# Designing a nanobody against a bacterial phosphopantetheine-binding protein

The target is a bacterial phosphopantetheine-binding protein, or one domain of it: MAVTANDVLELMKEAGIKASVVASLKNDVPLLSQGMDSLDIPIVAAAVEAKYGVKLSSAQSSQLKTINDLAAFLSK

The starting nanobody, numbered sequentially along its chain, is: QVQLQESGGGLVQPGGSLRLSCAASGTIFGDSATGWYRQAPGKERELVASITSLGVLWYAESVEGRFTISRDNVKNTLYLQMNSLKPEDTAMYYCRDKETKSWGQGTQVTVSS

Backbone model:
């Protein structure tokens, strides 16, 4: 099942990240480089686990830096 | 207005342990993501551990397995248990709640023989 960048963006909004922040995100730019709060990373990780049943380790969280990276990981 | 007070730092030898505390007023830690940051001399401040409002834990790779973040919602206090301390853990440690825009004074942790 393919997970798209838009699916990830919608998940972030459902998890409680402000829609204005999500709307400004570029899919191939590291999230922390484009103004996302570092405390939002664990929030996204929790939402991924809840929706896709995939637990992101701290190592995976540091390696999956962009929306595109995460969508590709989840599409496996 | 949220106010956070870090404490529990000190000087310890390598392999030692410290427990940091963060007391909050004006917010309830269980209502937002919270975490511990550190800033070593000459380095940028980095997130080392966090806990979400849902209780999901996150640790930086450099501290995973050695540090444990916890939250006591009755006392409204965030903790960081630091075990097996190394010289590279030497830094000023800060707690932060996602709604807080400014940094506090921090608590110094120094790991030196």

Every structure and binding effect described here is computed, and nothing has been measured.

1. What do A33T in the binder's CDR1 loop and D97F in CDR3 do? Predicted affinity stays about level, so the starting design is kept. Threonine adds a small polar branch and phenylalanine replaces a charge with a ring, but neither design can be placed reliably on the target, leaving no contacts to compare.

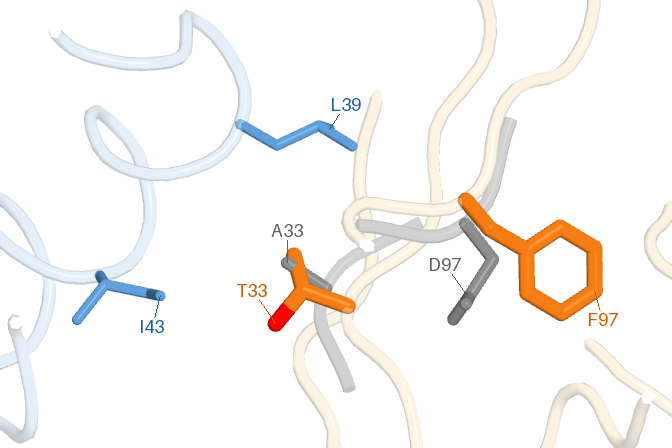
A33T and D97F are shown with target L39 and I43, with old side chains gray, new ones orange and target residues blue. Dashes in these pictures mark polar contacts in a single prediction; the text follows the consensus of the predictions, so the two can differ.

2. How about A33M, with Y59N in CDR2? The pair underperforms the starting design in silico. Position 33 gains a long, flexible hydrophobic chain and position 59 loses its ring, yet the binding mode remains unresolved.

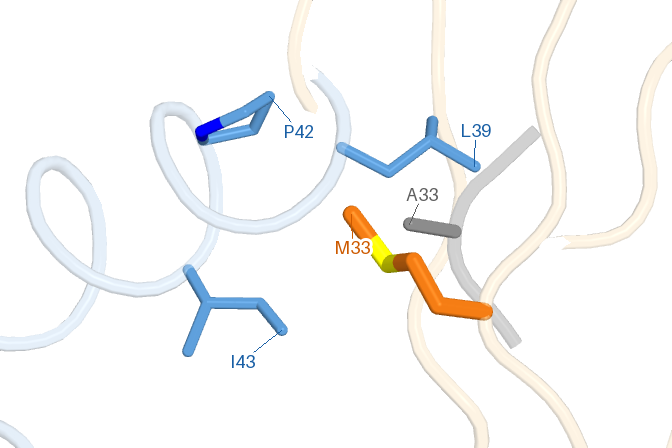
A33M is shown with target L39, P42 and I43.

3. What happens with A33Y and Y59L? Predicted affinity is lower than at the start. These changes put a bulky aromatic group in CDR1 and remove one from CDR2, again with no dependable contacts to explain the result.

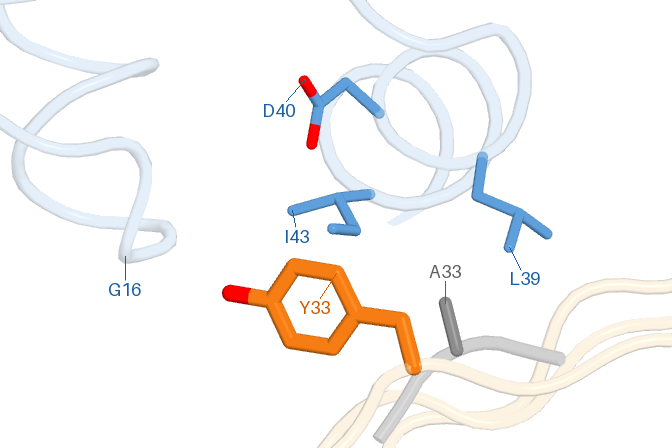
A33Y appears with target G16, L39, D40 and I43.

4. How does the binder respond to G35R and Y59F? Together they are predicted to destabilize the complex. A large cation replaces glycine and position 59 sheds its hydroxyl, but the placement is too uncertain to say which matters.

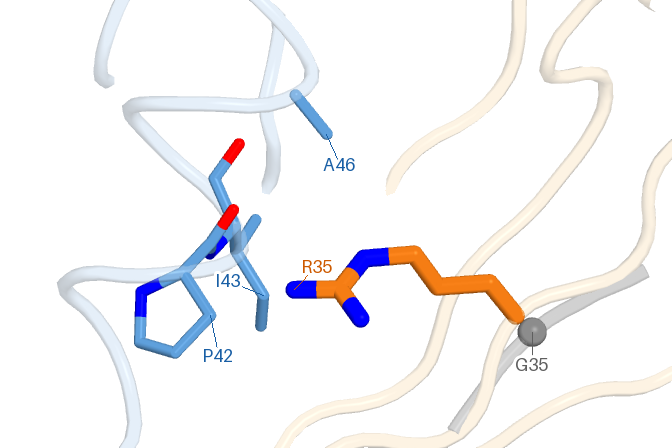
G35R is shown with target P42, I43 and A46, with the old binder overlaid on the new pose.

5. Where do W58F and D97P lead? Predicted affinity is essentially unchanged, and the starting design stays. A defined pose does emerge, with binder F58 resting against target P42 and binder P97 grazing target L39. Aromatic rings often pair well with proline, though here that brings no net gain.

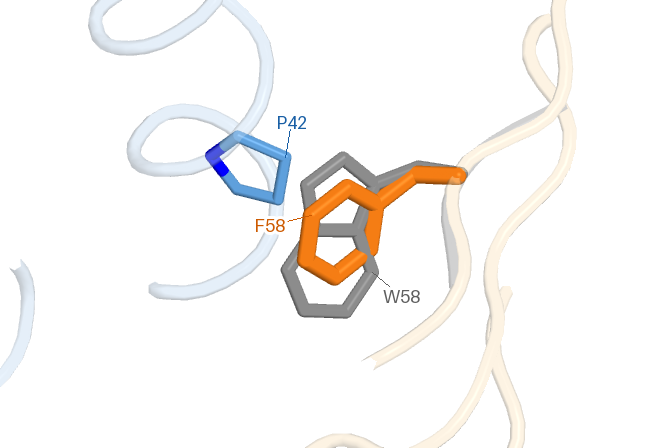
W58F is shown beside target P42, with the old binder overlaid on the new pose.

6. What comes of T34A with S50D? This variant underperforms the starting design in silico. It removes a hydroxyl from CDR1 and adds a negative charge to CDR2, but without a trustworthy pose the cause stays open.

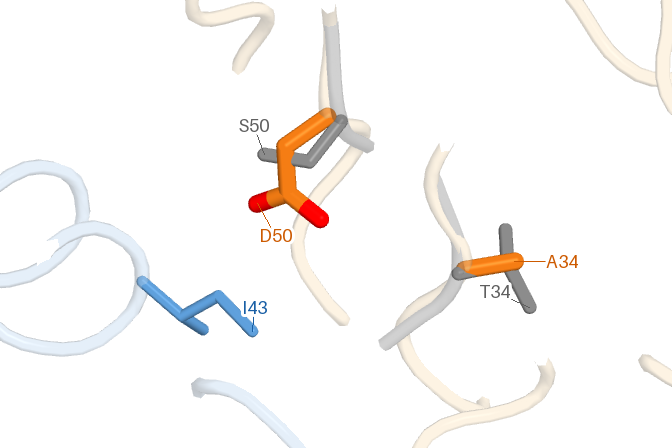
S50D and T34A appear with target I43, with the old binder overlaid on the new pose.

7. How do A33V and Y59A fare? Predicted affinity is higher, making this the best design so far, and both changes carry forward. The binder now settles into a defined position, with its V33 against target I17 and L39, while its A59 makes no consistent contact. Valine's compact, nonpolar branch may suit this patch better than threonine, methionine or tyrosine, although each came with a second change.

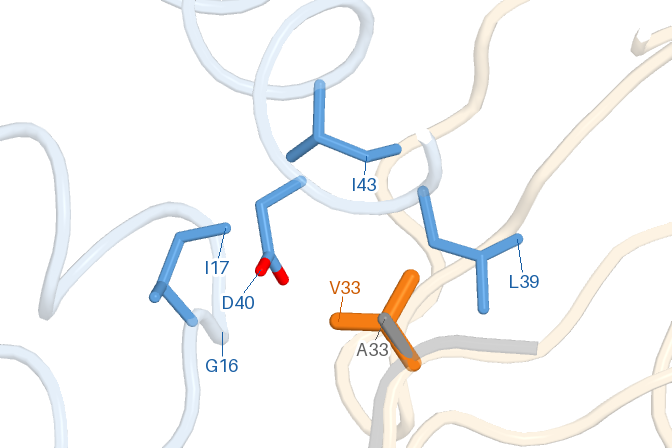
A33V is shown with target I17, L39 and I43, with the old binder overlaid on the new pose.

8. What do S50A and L54M bring to CDR2? They lower predicted affinity relative to the best design so far. The pose shifts, binder residue 50 moves from target I43 to P42, and M54 loses leucine's contact with target G16. New contacts form with target I43, A46 and S58, but binder D31 leaves target K18 and binder T52 loses its hydrogen bond to the target's A15 backbone. Releasing this stretch of the target plausibly outweighs the gains.

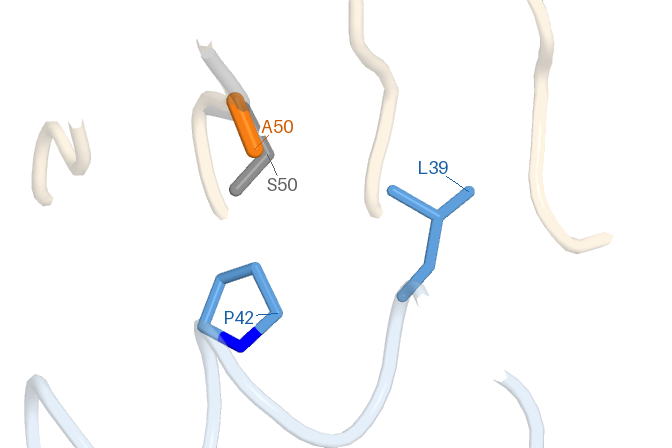
S50A appears with target L39 and P42, with the old binder overlaid on the new pose.

9. What if the changes are D31E and T52I? The pair is predicted to destabilize the complex. Binder E31 no longer holds target K18, and I52, lacking a hydroxyl, gives up the hydrogen bond to target A15 and lies against P42 and I43. In the shifted pose, binder R96 gains a salt bridge to target D37, but binder L54 and V56 leave target G16 and A15. This suggests that the hydroxyl at 52 helps position CDR2.

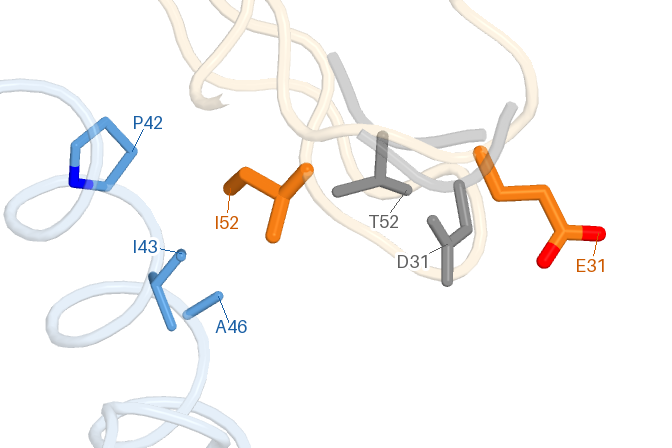
T52I and D31E appear with target P42, I43 and A46, with the old binder overlaid on the new pose.

10. How do D97F and K98S play out in CDR3? The variant outperforms the best design so far in silico and takes its place. Binder F97, like the aspartate before it, only brushes target L39. Binder K98 had salt bridges to target D37 and D40 and a hydrogen bond to the G35 backbone, whereas S98 simply sits against D37. Meanwhile binder R96 gains a salt bridge to D37. Serine may make room for that pairing, but the contacts do not fully explain the gain.

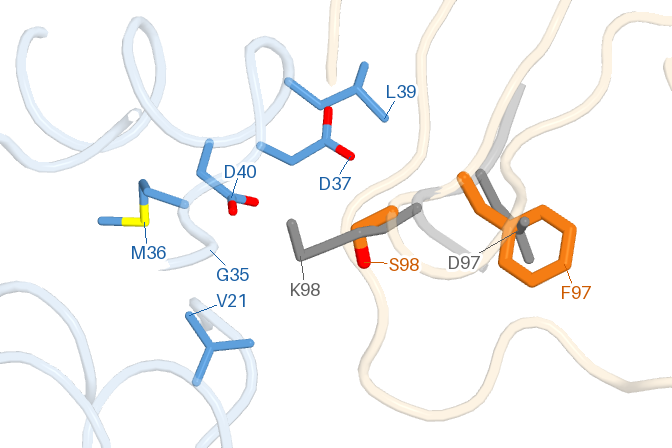
K98S and D97F are shown with target G35, D37, L39 and D40.

11. What is the effect of D31W with L54I? Predicted affinity is much lower. Binder I54 keeps the contact with target G16 and adds A15, but W31 loses aspartate's contact with target K18. The salt bridge from binder E99 to K18 goes too, as does binder V33's contact with target I17. Disengaging from this loop is a possible cause, though neither change is tested alone.

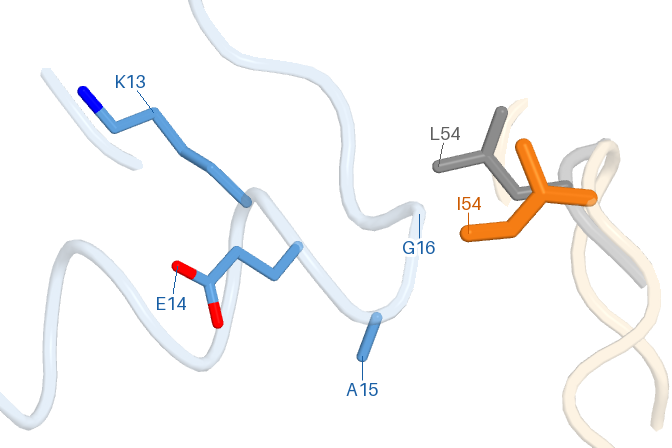
L54I is shown with target K13, E14, A15 and G16.

12. What happens when V33A and S98K restore two original residues? They are predicted to destabilize the complex severely. Binder V33 had leaned on target I17 and L39, and binder S98 on target D37; now no reliable pose remains. A59 and F97 are still in the binder, so those two appear insufficient to sustain the earlier gains.

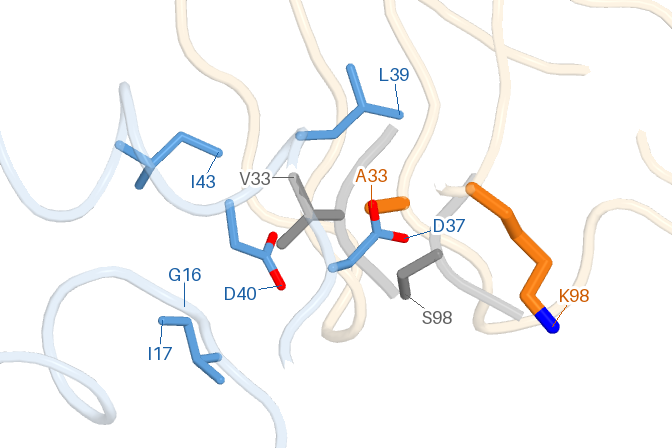
V33A and S98K appear with target I17, D37, L39 and I43.

13. How does CDR2 take to S50Y and L54Y? The result underperforms by a wide margin in silico. Binder S50 had touched target I43, and binder L54 target G16, but with the tyrosines the placement becomes uncertain. One or both rings may be too bulky for this surface.

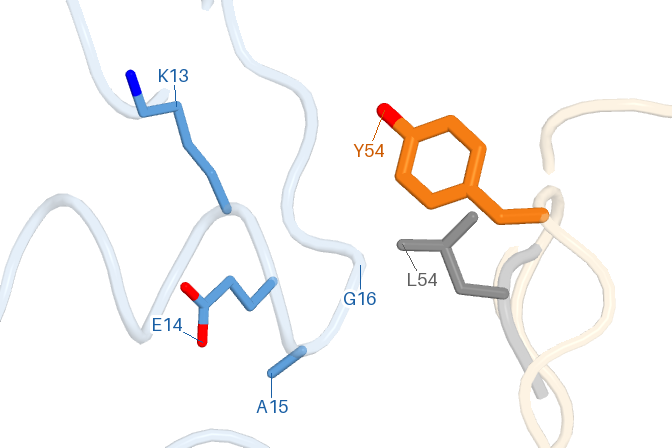
L54Y is shown with target K13, E14, A15 and G16.

14. What about D31L together with F97D? Predicted affinity is lower than for the best design so far. Binder L31 only skims target G16 and K18, where aspartate had rested against the lysine, and residue 97 stays at the fringe of target L39. Binder V33 loses target I17, and new polar links from binder S50 to the target's L39 backbone and from binder K101 to target D37 do not compensate. Aspartate may suit the positive K18 better than leucine does, but losing F97 could also matter.

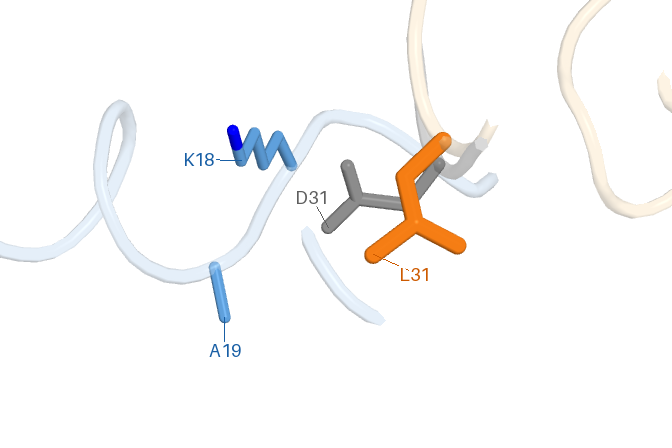
D31L is shown with target K18 and A19.

15. What follows from T52S and E99R? They are predicted to stabilize the complex, and both join the best design so far. Binder S52 keeps the hydrogen bond to the target's A15 backbone, and neighboring S53 adds one to the G16 backbone. Binder residue 99 trades its salt bridge with target K18 for one with D40, lies against V21, and hydrogen-bonds to the target's G35 backbone and, through its own backbone, to D37. Elsewhere, binder V33 exchanges target I17 for I43, binder S98 reaches target L39, and binder Y37 loses a hydrogen bond to target S38. Arginine seems well matched to this acidic patch, though serine may share the credit.

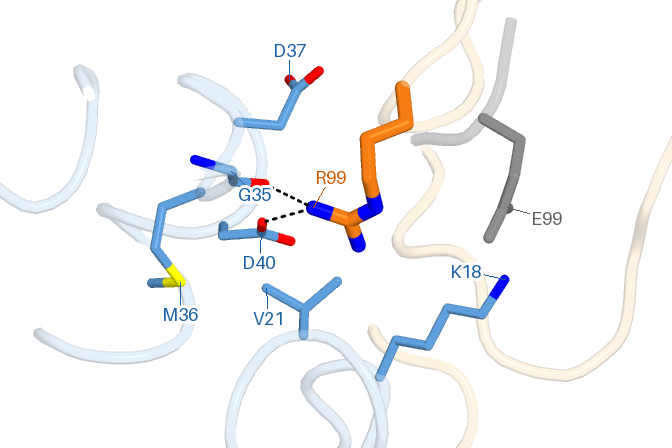
E99R appears with target K18, V21, G35, D37 and D40.

16. What does trimming CDR2 with L54G and L57V do? The trimmed variant underperforms the best design so far in silico. Binder G54 scarcely reaches target G16, which leucine had covered, while residue 57 stays marginal to target I43 and A46. Lost packing at 54, perhaps with added loop flexibility, is the likelier explanation.

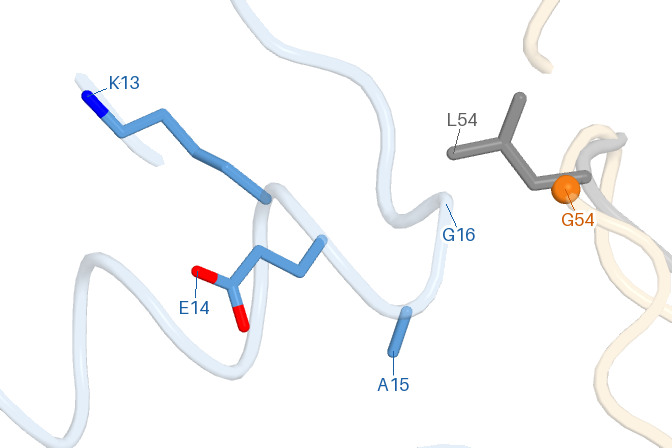
L54G is shown with target K13, E14, A15 and G16.

17. How do I51F and R96K compare with the best design so far? Their predicted affinity is far lower. Binder K96 still touches target L39 but lacks arginine's salt bridge to D37, and added contacts with target A15, S38 and I43 do not make up for the changes. Arginine's broad, forked tip may reach D37 in a way lysine cannot. Binder residue 51 hardly meets target I43 in either form, although phenylalanine could disturb the nanobody's own packing.

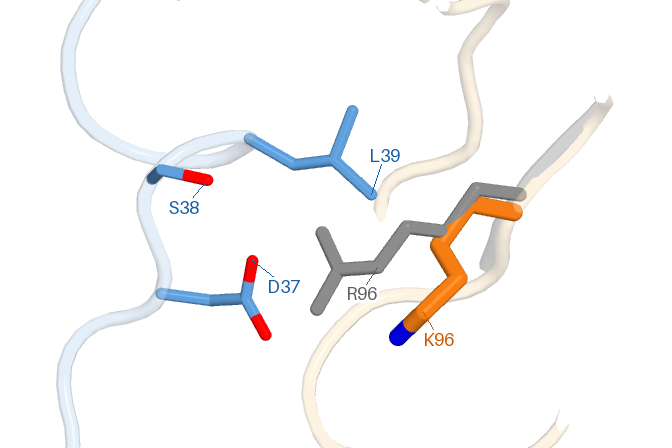
R96K is shown with target D37, S38 and L39.

The best design overall comes from step 15 and carries A33V, T52S, Y59A, D97F, K98S and E99R. Its predicted affinity is far higher than the starting design's, and its interface is modelled with moderate confidence.

Its sequence is: QVQLQESGGGLVQPGGSLRLSCAASGTIFGDSVTGWYRQAPGKERELVASISSLGVLWAAESVEGRFTISRDNVKNTLYLQMNSLKPEDTAMYYCRFSRTKSWGQGTQVTVSS

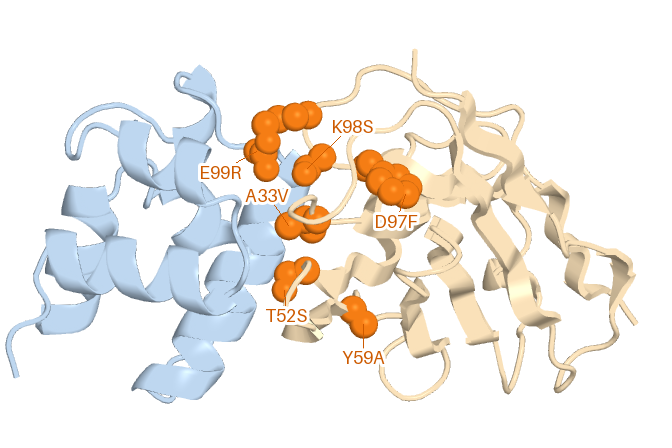
The whole final complex shows the target in pale blue and the binder in pale orange, with side chains that differ from the start as orange spheres.

What does this target want from a binder? The predictions favor nonpolar cover for target L39, P42 and I43, supplied by a compact valine at binder position 33 along with Y37, L47, V56 and W58. Along target A15 to K18, they favor a small hydroxyl side chain at binder position 52 and serine at 53 for hydrogen bonds to the backbone, plus leucine at 54 and aspartate at 31. Facing the target's acidic D37 and D40, they favor arginines at binder positions 96 and 99, with a small serine at 98. Binder A59 and F97 have no clear contact role.

The predictions argue against removing the hydroxyl at 52, replacing D31 or L54, crowding CDR2 with extra aromatic rings, or assuming that lysine can stand in for R96. Because the changes come in pairs, each preference at a single position remains an inference.